Engineer: How does a binder grip a surface rich in proline, whose rings offer small nonpolar patches and whose backbone nitrogen cannot donate a hydrogen bond? That is the problem at this site on a PaaR repeat-containing protein from Actinomycetes.

The target sequence is: MPNAAREGDPVTGTDTHLVLVPGPGGPVPVPQPLPFAGTLVSGLSPDVLIDGRPAAVVGSGVVNSPGHLPVPPGTGFVNPPLNRGTVLSGSLTVLVNGAGLARLGDPVTTCCDVPGAPATITAGSPGVVAG

The starting minibinder, of 94 residues, is: GFNYNNYYKGGNMTEAQRIEMLIYQLEEHLKKFSVMDEVPKPIAEASKENIRMYIEPLDKKVAKRLLKILDSDKDVREIFREILKIAKEELKKQ

A model of the two together, with the target as the first chain:
């Protein structure tokens, strides 16, 4: 059973964005994988605490920080990144305020331009687990 | 603060602009770390991967020096502070 997630637990993954790269015929869009990293900060339980921190649930939010920038030679984004993610799924059996409890390994949707593997919650409570 | 639109209008990026991007990223990472008791290992590794991407386009001699520090076996906060100091020194040379 995976460890339960709470406020402050890390979410990491890779966003692929289309960046504009200068070329002989002008800028061209090029896919650029960029690390997404943040901690769970919003949409948390107001009344269930795990290790003294609000429990995370399906729908809990994360902010990518620092926000994505194009890596040289990229000079801009085709679509400005939102720099946010949302827990996509969690426990089907342990509900917190009607939403599935989020856990280590649960998927987080992010702001990528090119579909790929979702980000995941990459650490959780050392002592509390849920199936 | 950093205005990404000002750096990306219609031209080739200068070495100074690349260094400024690295400095911005380092300062934002260190700001994020400052509210943590310890930086979680997945965050530290993702942050190093991010910083590597801003080091690699720099002048080869500067990049080699900074990558050696990035890959050292130290706390990520100390690594980033050391790289930030050097990046600021390199910016002054531009």
């Amino acid at each position: 059973m995976p460890n339960a997630a709470r406020e402050g637990d890390p979410v990491t993954g890779t966003d692929t964005h289309l960046v504009l790269v200068p070329g002989p015929g002008g800028p061209v869009p090029v896919p650029q994988p960029l690390p997404f990293a943040g901690t769970l900060v919003s949409g948390l339980s107001p009344d269930v605490l795990i290790d003294g921190r609000p429990a995370a649930v399906v729908g809990s939010g994360v902010v990518n920080s620092p926000g994505h920038l194009p890596v040289p030679p990229g000079t801009g984004f085709v679509n400005p990144p939102l720099n946010r993610g949302t827990v996509l799924s969690g426990s089907l059996t342990v509900l917190v305020n009607g939403a599935g409890l989020a856990r280590l390994g649960d998927p987080v949707t992010t702001c990528c331009d090119v579909p790929g593997a979702p980000a995941t919650i990459t650490a959780g409570s050392p002592g509390v687990v849920a199936g | 603060g950093f205005n990404y639109n000002n750096y990306y209008k219609g031209g080739n990026m200068t070495e100074a602009q690349r260094i400024e991007m690295l400095i911005y990223q380092l300062e934002e990472h260190l700001k994020k770390f400052s509210v943590m008791d310890e930086v979680p290992k997945p965050i530290a590794e993702a942050s190093k991967e991010n910083i590597r991407m801003y080091i690699e386009p720099l002048d080869k001699k500067v990049a080699k020096r900074l990558l050696k520090i990035l890959d050292s076996d130290k706390d990520v906060r100390e690594i980033f502070r050391e790289i930030l100091k050097i990046a600021k020194e390199e910016l002054k040379k531009q």

Analyst: Every structure and binding outcome here is a computer prediction, not a measurement.

Engineer: Binder Tyr54, in helix 3, lies against target Leu69 and Val71 and hydrogen-bonds to the Leu69 backbone. Which way does Tyr54Met shift predicted affinity?

Analyst: Downward; affinity is expected to drop sharply. No reliable bound arrangement emerges, suggesting that a flexible thioether cannot replace the broad aromatic ring.

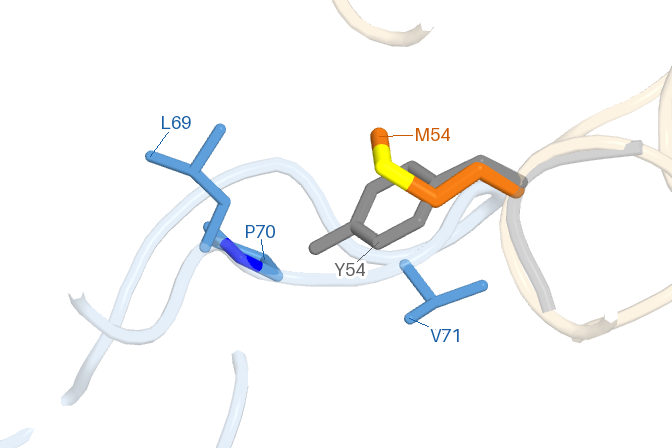
Tyr54Met overlaid on the earlier pose, with the old side chain gray, the new one orange, and target Leu69, Pro70 and Val71 blue. Each close-up shows one of several predicted models, with close polar atoms joined by dashes; the description keeps to bonds found in a majority of the models.

Engineer: Binder Ile43, also in helix 3, contacts target Pro10, Ala37 and Gly38. Does Ile43Asn enhance modelled binding?

Analyst: No, it is greatly diminished, and the candidate has no convincing placement. A polar amide probably gives up water on this patch with little in return.

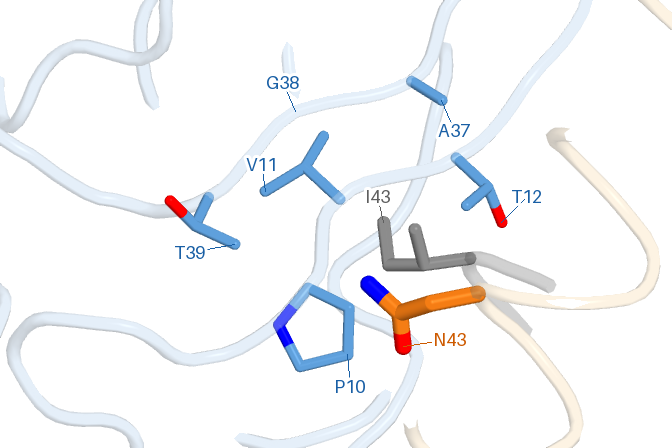
Ile43Asn overlaid on the earlier pose, near target Pro10, Ala37 and Gly38.

Engineer: Binder Met53 reaches from helix 3 to target Leu34, Pro35 and Val71. Does Met53Phe retain less predicted affinity than the running best?

Analyst: Yes, far less. Its docking is uncertain; a rigid ring may not fit where methionine can bend between the target's strand and loop.

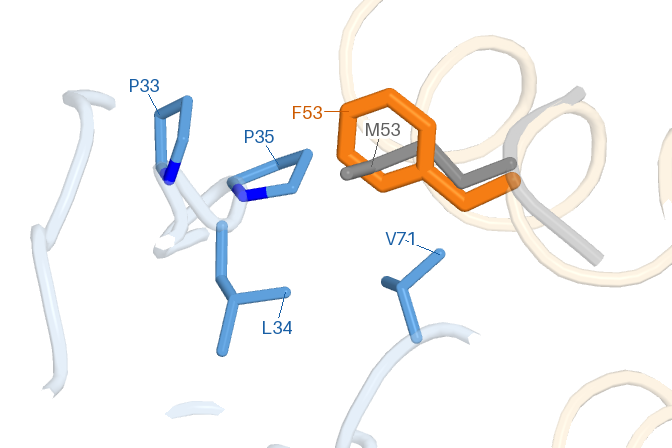
Met53Phe beside target Leu34, Pro35 and Val71.

Engineer: Gly11, in a binder loop, only grazes target Thr75. Would Gly11Tyr be a step backward?

Analyst: No, the prediction is more like standing still. The tyrosine meets target Pro22, but binder Phe2 loses target Leu69 and binder Pro57 loses target Pro72. Gain and losses may cancel, and the mutation is not kept.

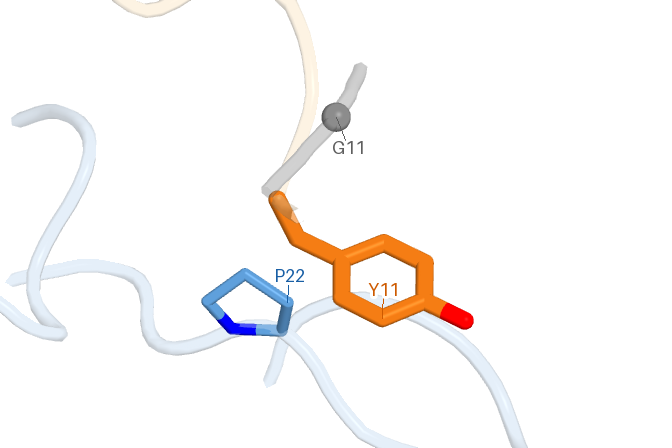
Gly11Tyr with target Pro22.

Engineer: Binder Ala46, in helix 3, lightly brushes target Thr12, Pro35 and Ala37. How should Ala46Gly rank against the running best?

Analyst: Far below it in predicted binding, with no dependable pose. Glycine may loosen the helix, and the lost methyl may fill a small space usefully.

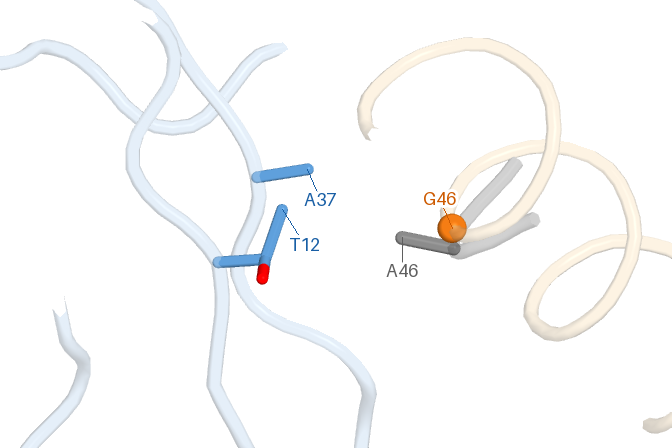
Ala46Gly with target Thr12 and Ala37.

Engineer: At that same lightly touching alanine, characterise the effect of Ala46Phe.

Analyst: Unfavourable: modelled binding suffers badly, and no clear complex emerges. With both glycine and phenylalanine faring poorly, the likely picture is a tight gap suited to a small, helix-favouring residue.

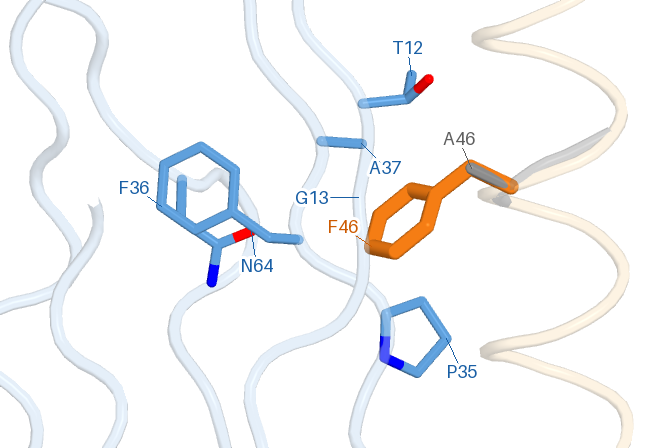
Ala46Phe overlaid on the earlier pose, near target Thr12, Pro35, Phe36 and Ala37.

Engineer: Binder Lys32, in helix 2, rests on target Ser65 and hydrogen-bonds to its backbone. Where does Lys32Leu move predicted affinity?

Analyst: Steeply downward, leaving the binder's placement unresolved. Leucine cannot make that hydrogen bond, but the trouble may instead be its branched bulk crowding the target loop.

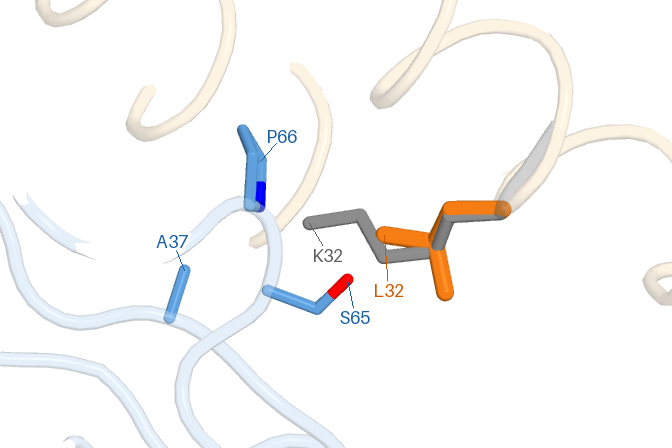
Lys32Leu overlaid on the earlier pose, near target Ala37, Ser65 and Pro66.

Engineer: Back at binder Met53, against target Leu34, Pro35 and Val71, does Met53Glu enhance computed binding?

Analyst: No, it is much diminished, with no trustworthy pose. Burying a carboxylate among those nonpolar side chains is probably costly.

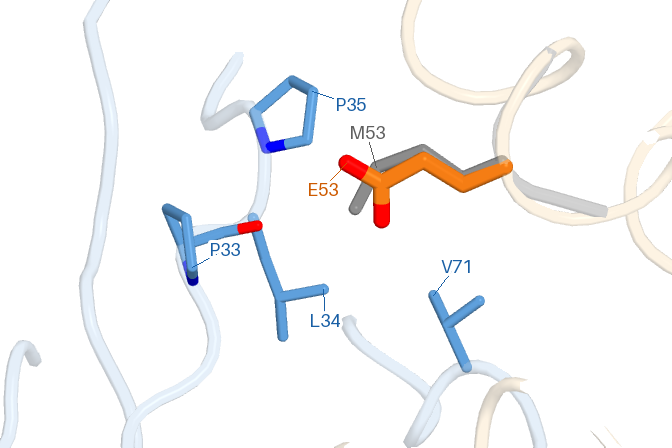
Met53Glu overlaid on the earlier pose, near target Leu34, Pro35 and Val71.

Engineer: Binder Glu28, in helix 2, leans on target Pro66. Does Glu28Leu retain less predicted affinity than the running best?

Analyst: Yes, much less, and the candidate finds no settled position. The contacts do not explain this, since leucine would ordinarily suit a proline ring.

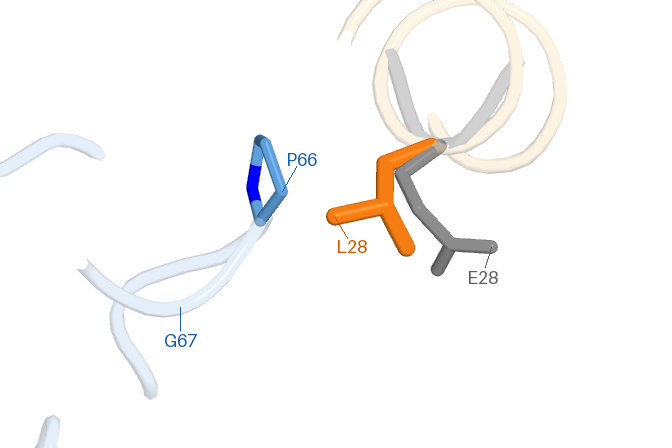
Glu28Leu overlaid on the earlier pose, near target Pro66 and Gly67.

Engineer: Binder Pro57, in helix 3, touches target Pro72. Would Pro57Thr be a step backward?

Analyst: No, it is a large predicted step forward and becomes the running best. Threonine touches the same Pro72, so no new partner explains the gain. Removing proline's backbone constraint may let the helix seat better.

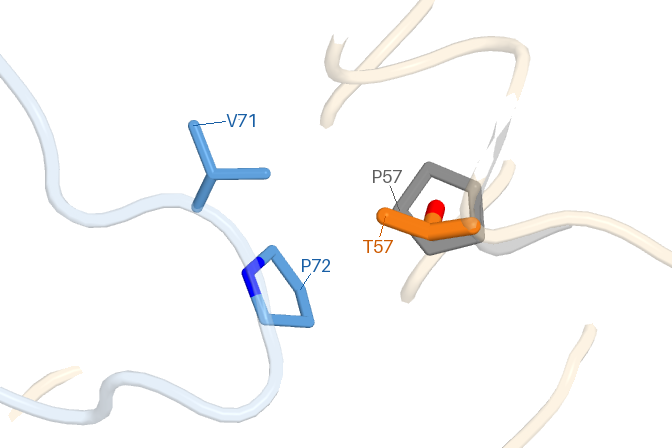
Pro57Thr beside target Val71 and Pro72.

Engineer: With that mutation carried forward, binder Tyr54 contacts target Val71 and Pro72 and still hydrogen-bonds to the Leu69 backbone. How should Tyr54Arg rank?

Analyst: Far below the running best in modelled binding, without a credible docking. Arginine can donate hydrogen bonds, but its charged, flexible chain is probably a poor substitute for a ring on this nonpolar loop.

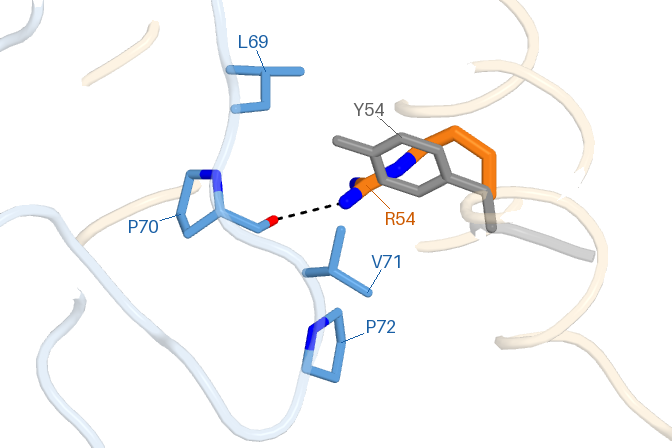
Tyr54Arg with target Leu69, Pro70, Val71 and Pro72.

Engineer: Take the same tyrosine, with the same contacts, and characterise Tyr54Phe.

Analyst: Favourable: predicted binding improves, and this candidate becomes the running best. Phenylalanine lies against target Leu69, Val71 and Pro72, while binder Gln25 gains contact with Leu69. The hydrogen bond goes with the hydroxyl, which suggests that the ring's packing is what matters.

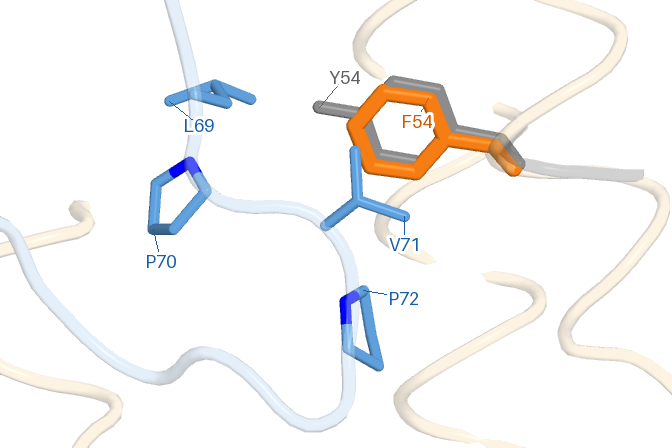
Tyr54Phe with target Leu69, Pro70, Val71 and Pro72.

Engineer: Pro40, in the binder loop before helix 3, sits against target Pro10. Which way does Pro40Met shift expected affinity?

Analyst: Downward, by a lot, and the bound arrangement becomes uncertain. Proline's rigidity may shape this loop while presenting a compact ring to the target.

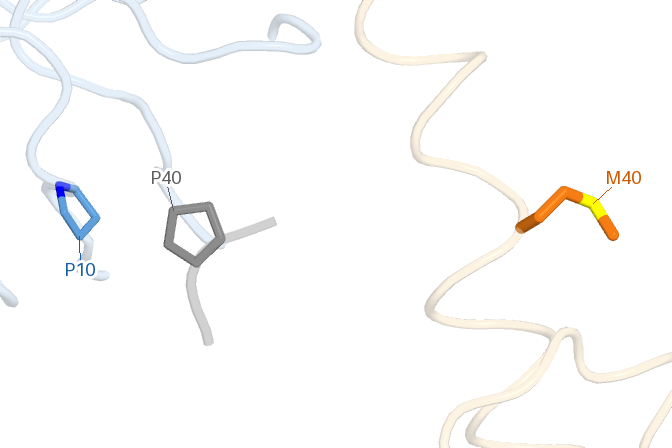
Pro40Met overlaid on the earlier pose, near target Pro10.

Engineer: Binder Asn5, in helix 1, has no consistent contact with the target. Does Asn5Tyr enhance modelled binding?

Analyst: No, it is essentially unaltered. Tyrosine finds no lasting partner either, so its added surface apparently goes unused. Asparagine stays.

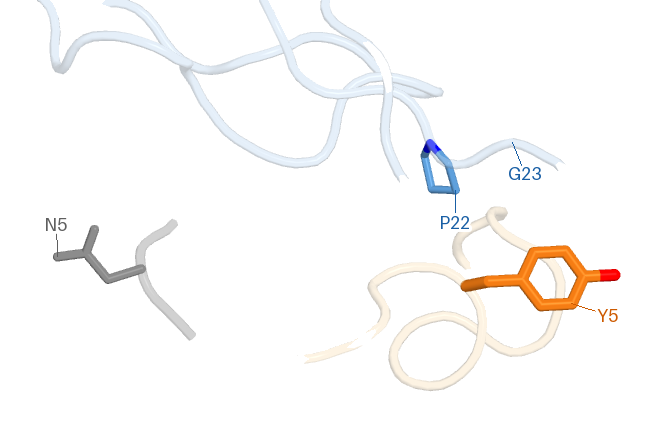
Asn5Tyr near target Pro22 and Gly23, with the old binder overlaid on the new pose.

Engineer: Binder Lys32 still touches target Ser65 and hydrogen-bonds to its backbone. Does Lys32Ala retain less predicted affinity than the running best?

Analyst: No, it holds more, and the mutation is kept. Alanine touches Ser65 without the hydrogen bond, while binder Tyr8 loses contact with target Thr75. Given the leucine result, a small side chain probably fits best here, and alanine may also steady the helix.

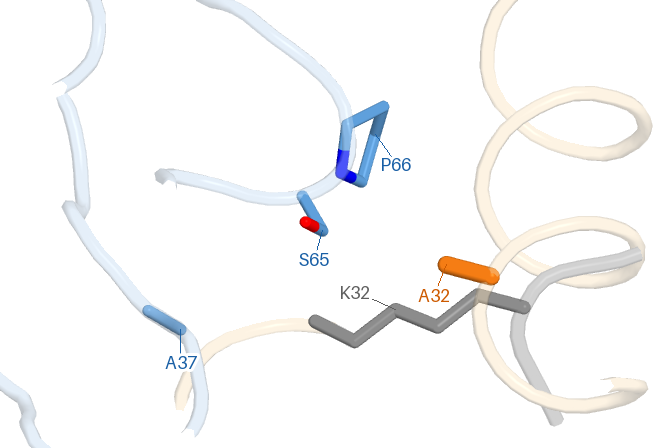
Lys32Ala with target Ala37, Ser65 and Pro66.

Engineer: Binder Glu28 remains against target Pro66. Would Glu28Thr be a step backward?

Analyst: Yes, computed binding worsens greatly, with no well-defined complex. Threonine and leucine both branch nearer the backbone than glutamate and lack its charge. Either difference could matter, and the contacts cannot tell them apart.

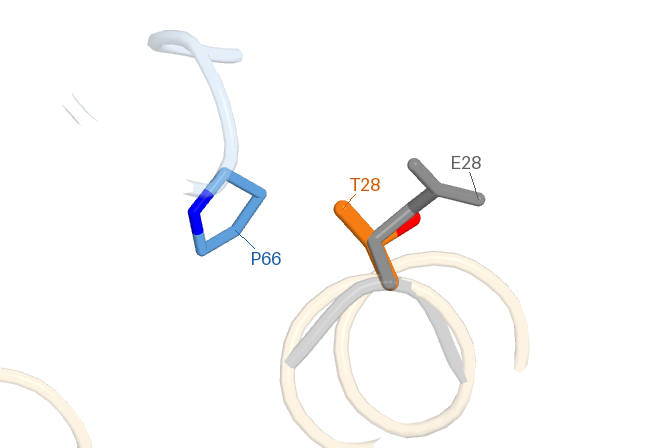
Glu28Thr overlaid on the earlier pose, near target Pro66.

Engineer: Binder Phe54 now spans target Leu69, Pro70, Val71 and Pro72. Where should Phe54Thr rank?

Analyst: Far below the running best in predicted binding. Threonine keeps no persistent contact with the target, probably because it is too short to reach the loop that the ring covers.

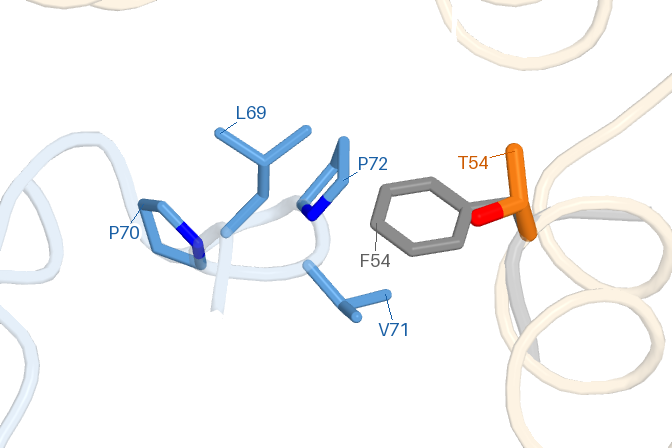
Phe54Thr with target Leu69, Pro70, Val71 and Pro72.

Engineer: Binder Ile43 still covers target Pro10, Ala37 and Gly38. Characterise the effect of Ile43Asp.

Analyst: Unfavourable: modelled binding suffers severely, and the candidate cannot be placed reliably. As with asparagine, a polar group seems ill suited to this patch, and burying a charge likely adds to the cost.

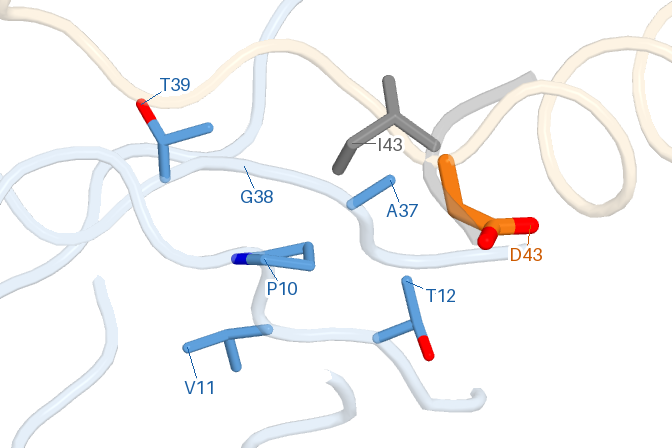
Ile43Asp overlaid on the earlier pose, near target Pro10, Ala37 and Gly38.

Engineer: Which design comes out best overall?

Analyst: The one carrying Pro57Thr, Tyr54Phe and Lys32Ala. It is predicted to bind far better than the start, with a confidently modelled interface.

Its sequence is: GFNYNNYYKGGNMTEAQRIEMLIYQLEEHLKAFSVMDEVPKPIAEASKENIRMFIETLDKKVAKRLLKILDSDKDVREIFREILKIAKEELKKQ

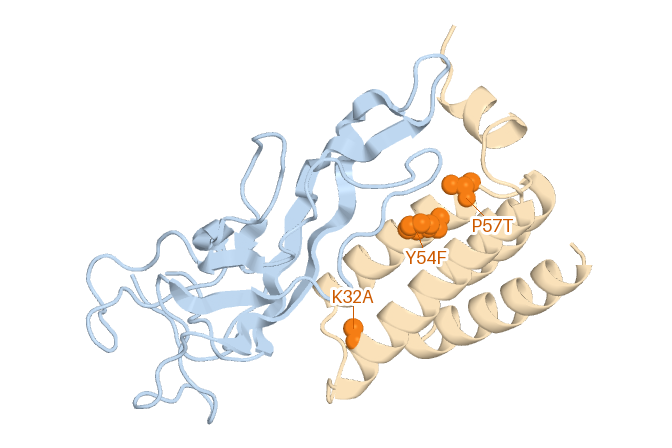
The final complex, with the target pale blue, the binder pale orange, and the side chains changed by Lys32Ala, Tyr54Phe and Pro57Thr as orange spheres.

Engineer: So what does this target want from a binder?

Analyst: The predictions favour close, largely nonpolar packing around its prolines, led by binder helix 3. They prefer an aromatic ring at 54, ideally phenylalanine, along target Leu69 to Pro72; flexible methionine at 53 between target Pro35 and Val71; and hydrophobic isoleucine at 43 over target Pro10, Ala37 and Gly38. Threonine is favoured over proline at binder position 57, whereas the loop proline at 40 is worth keeping against target Pro10. Binder positions 32 and 46 do best with alanine, and 28 with glutamate beside target Pro66.

They argue against polar or charged replacements at 43, a charge or rigid ring at 53, losing the ring at 54, glycine or bulk at 46, leucine at 32, and leucine or threonine at 28. Fit appears to count for more than the hydrogen bonds from 32 and 54 to the target backbone, since predicted binding improves with mutations that give up each of them.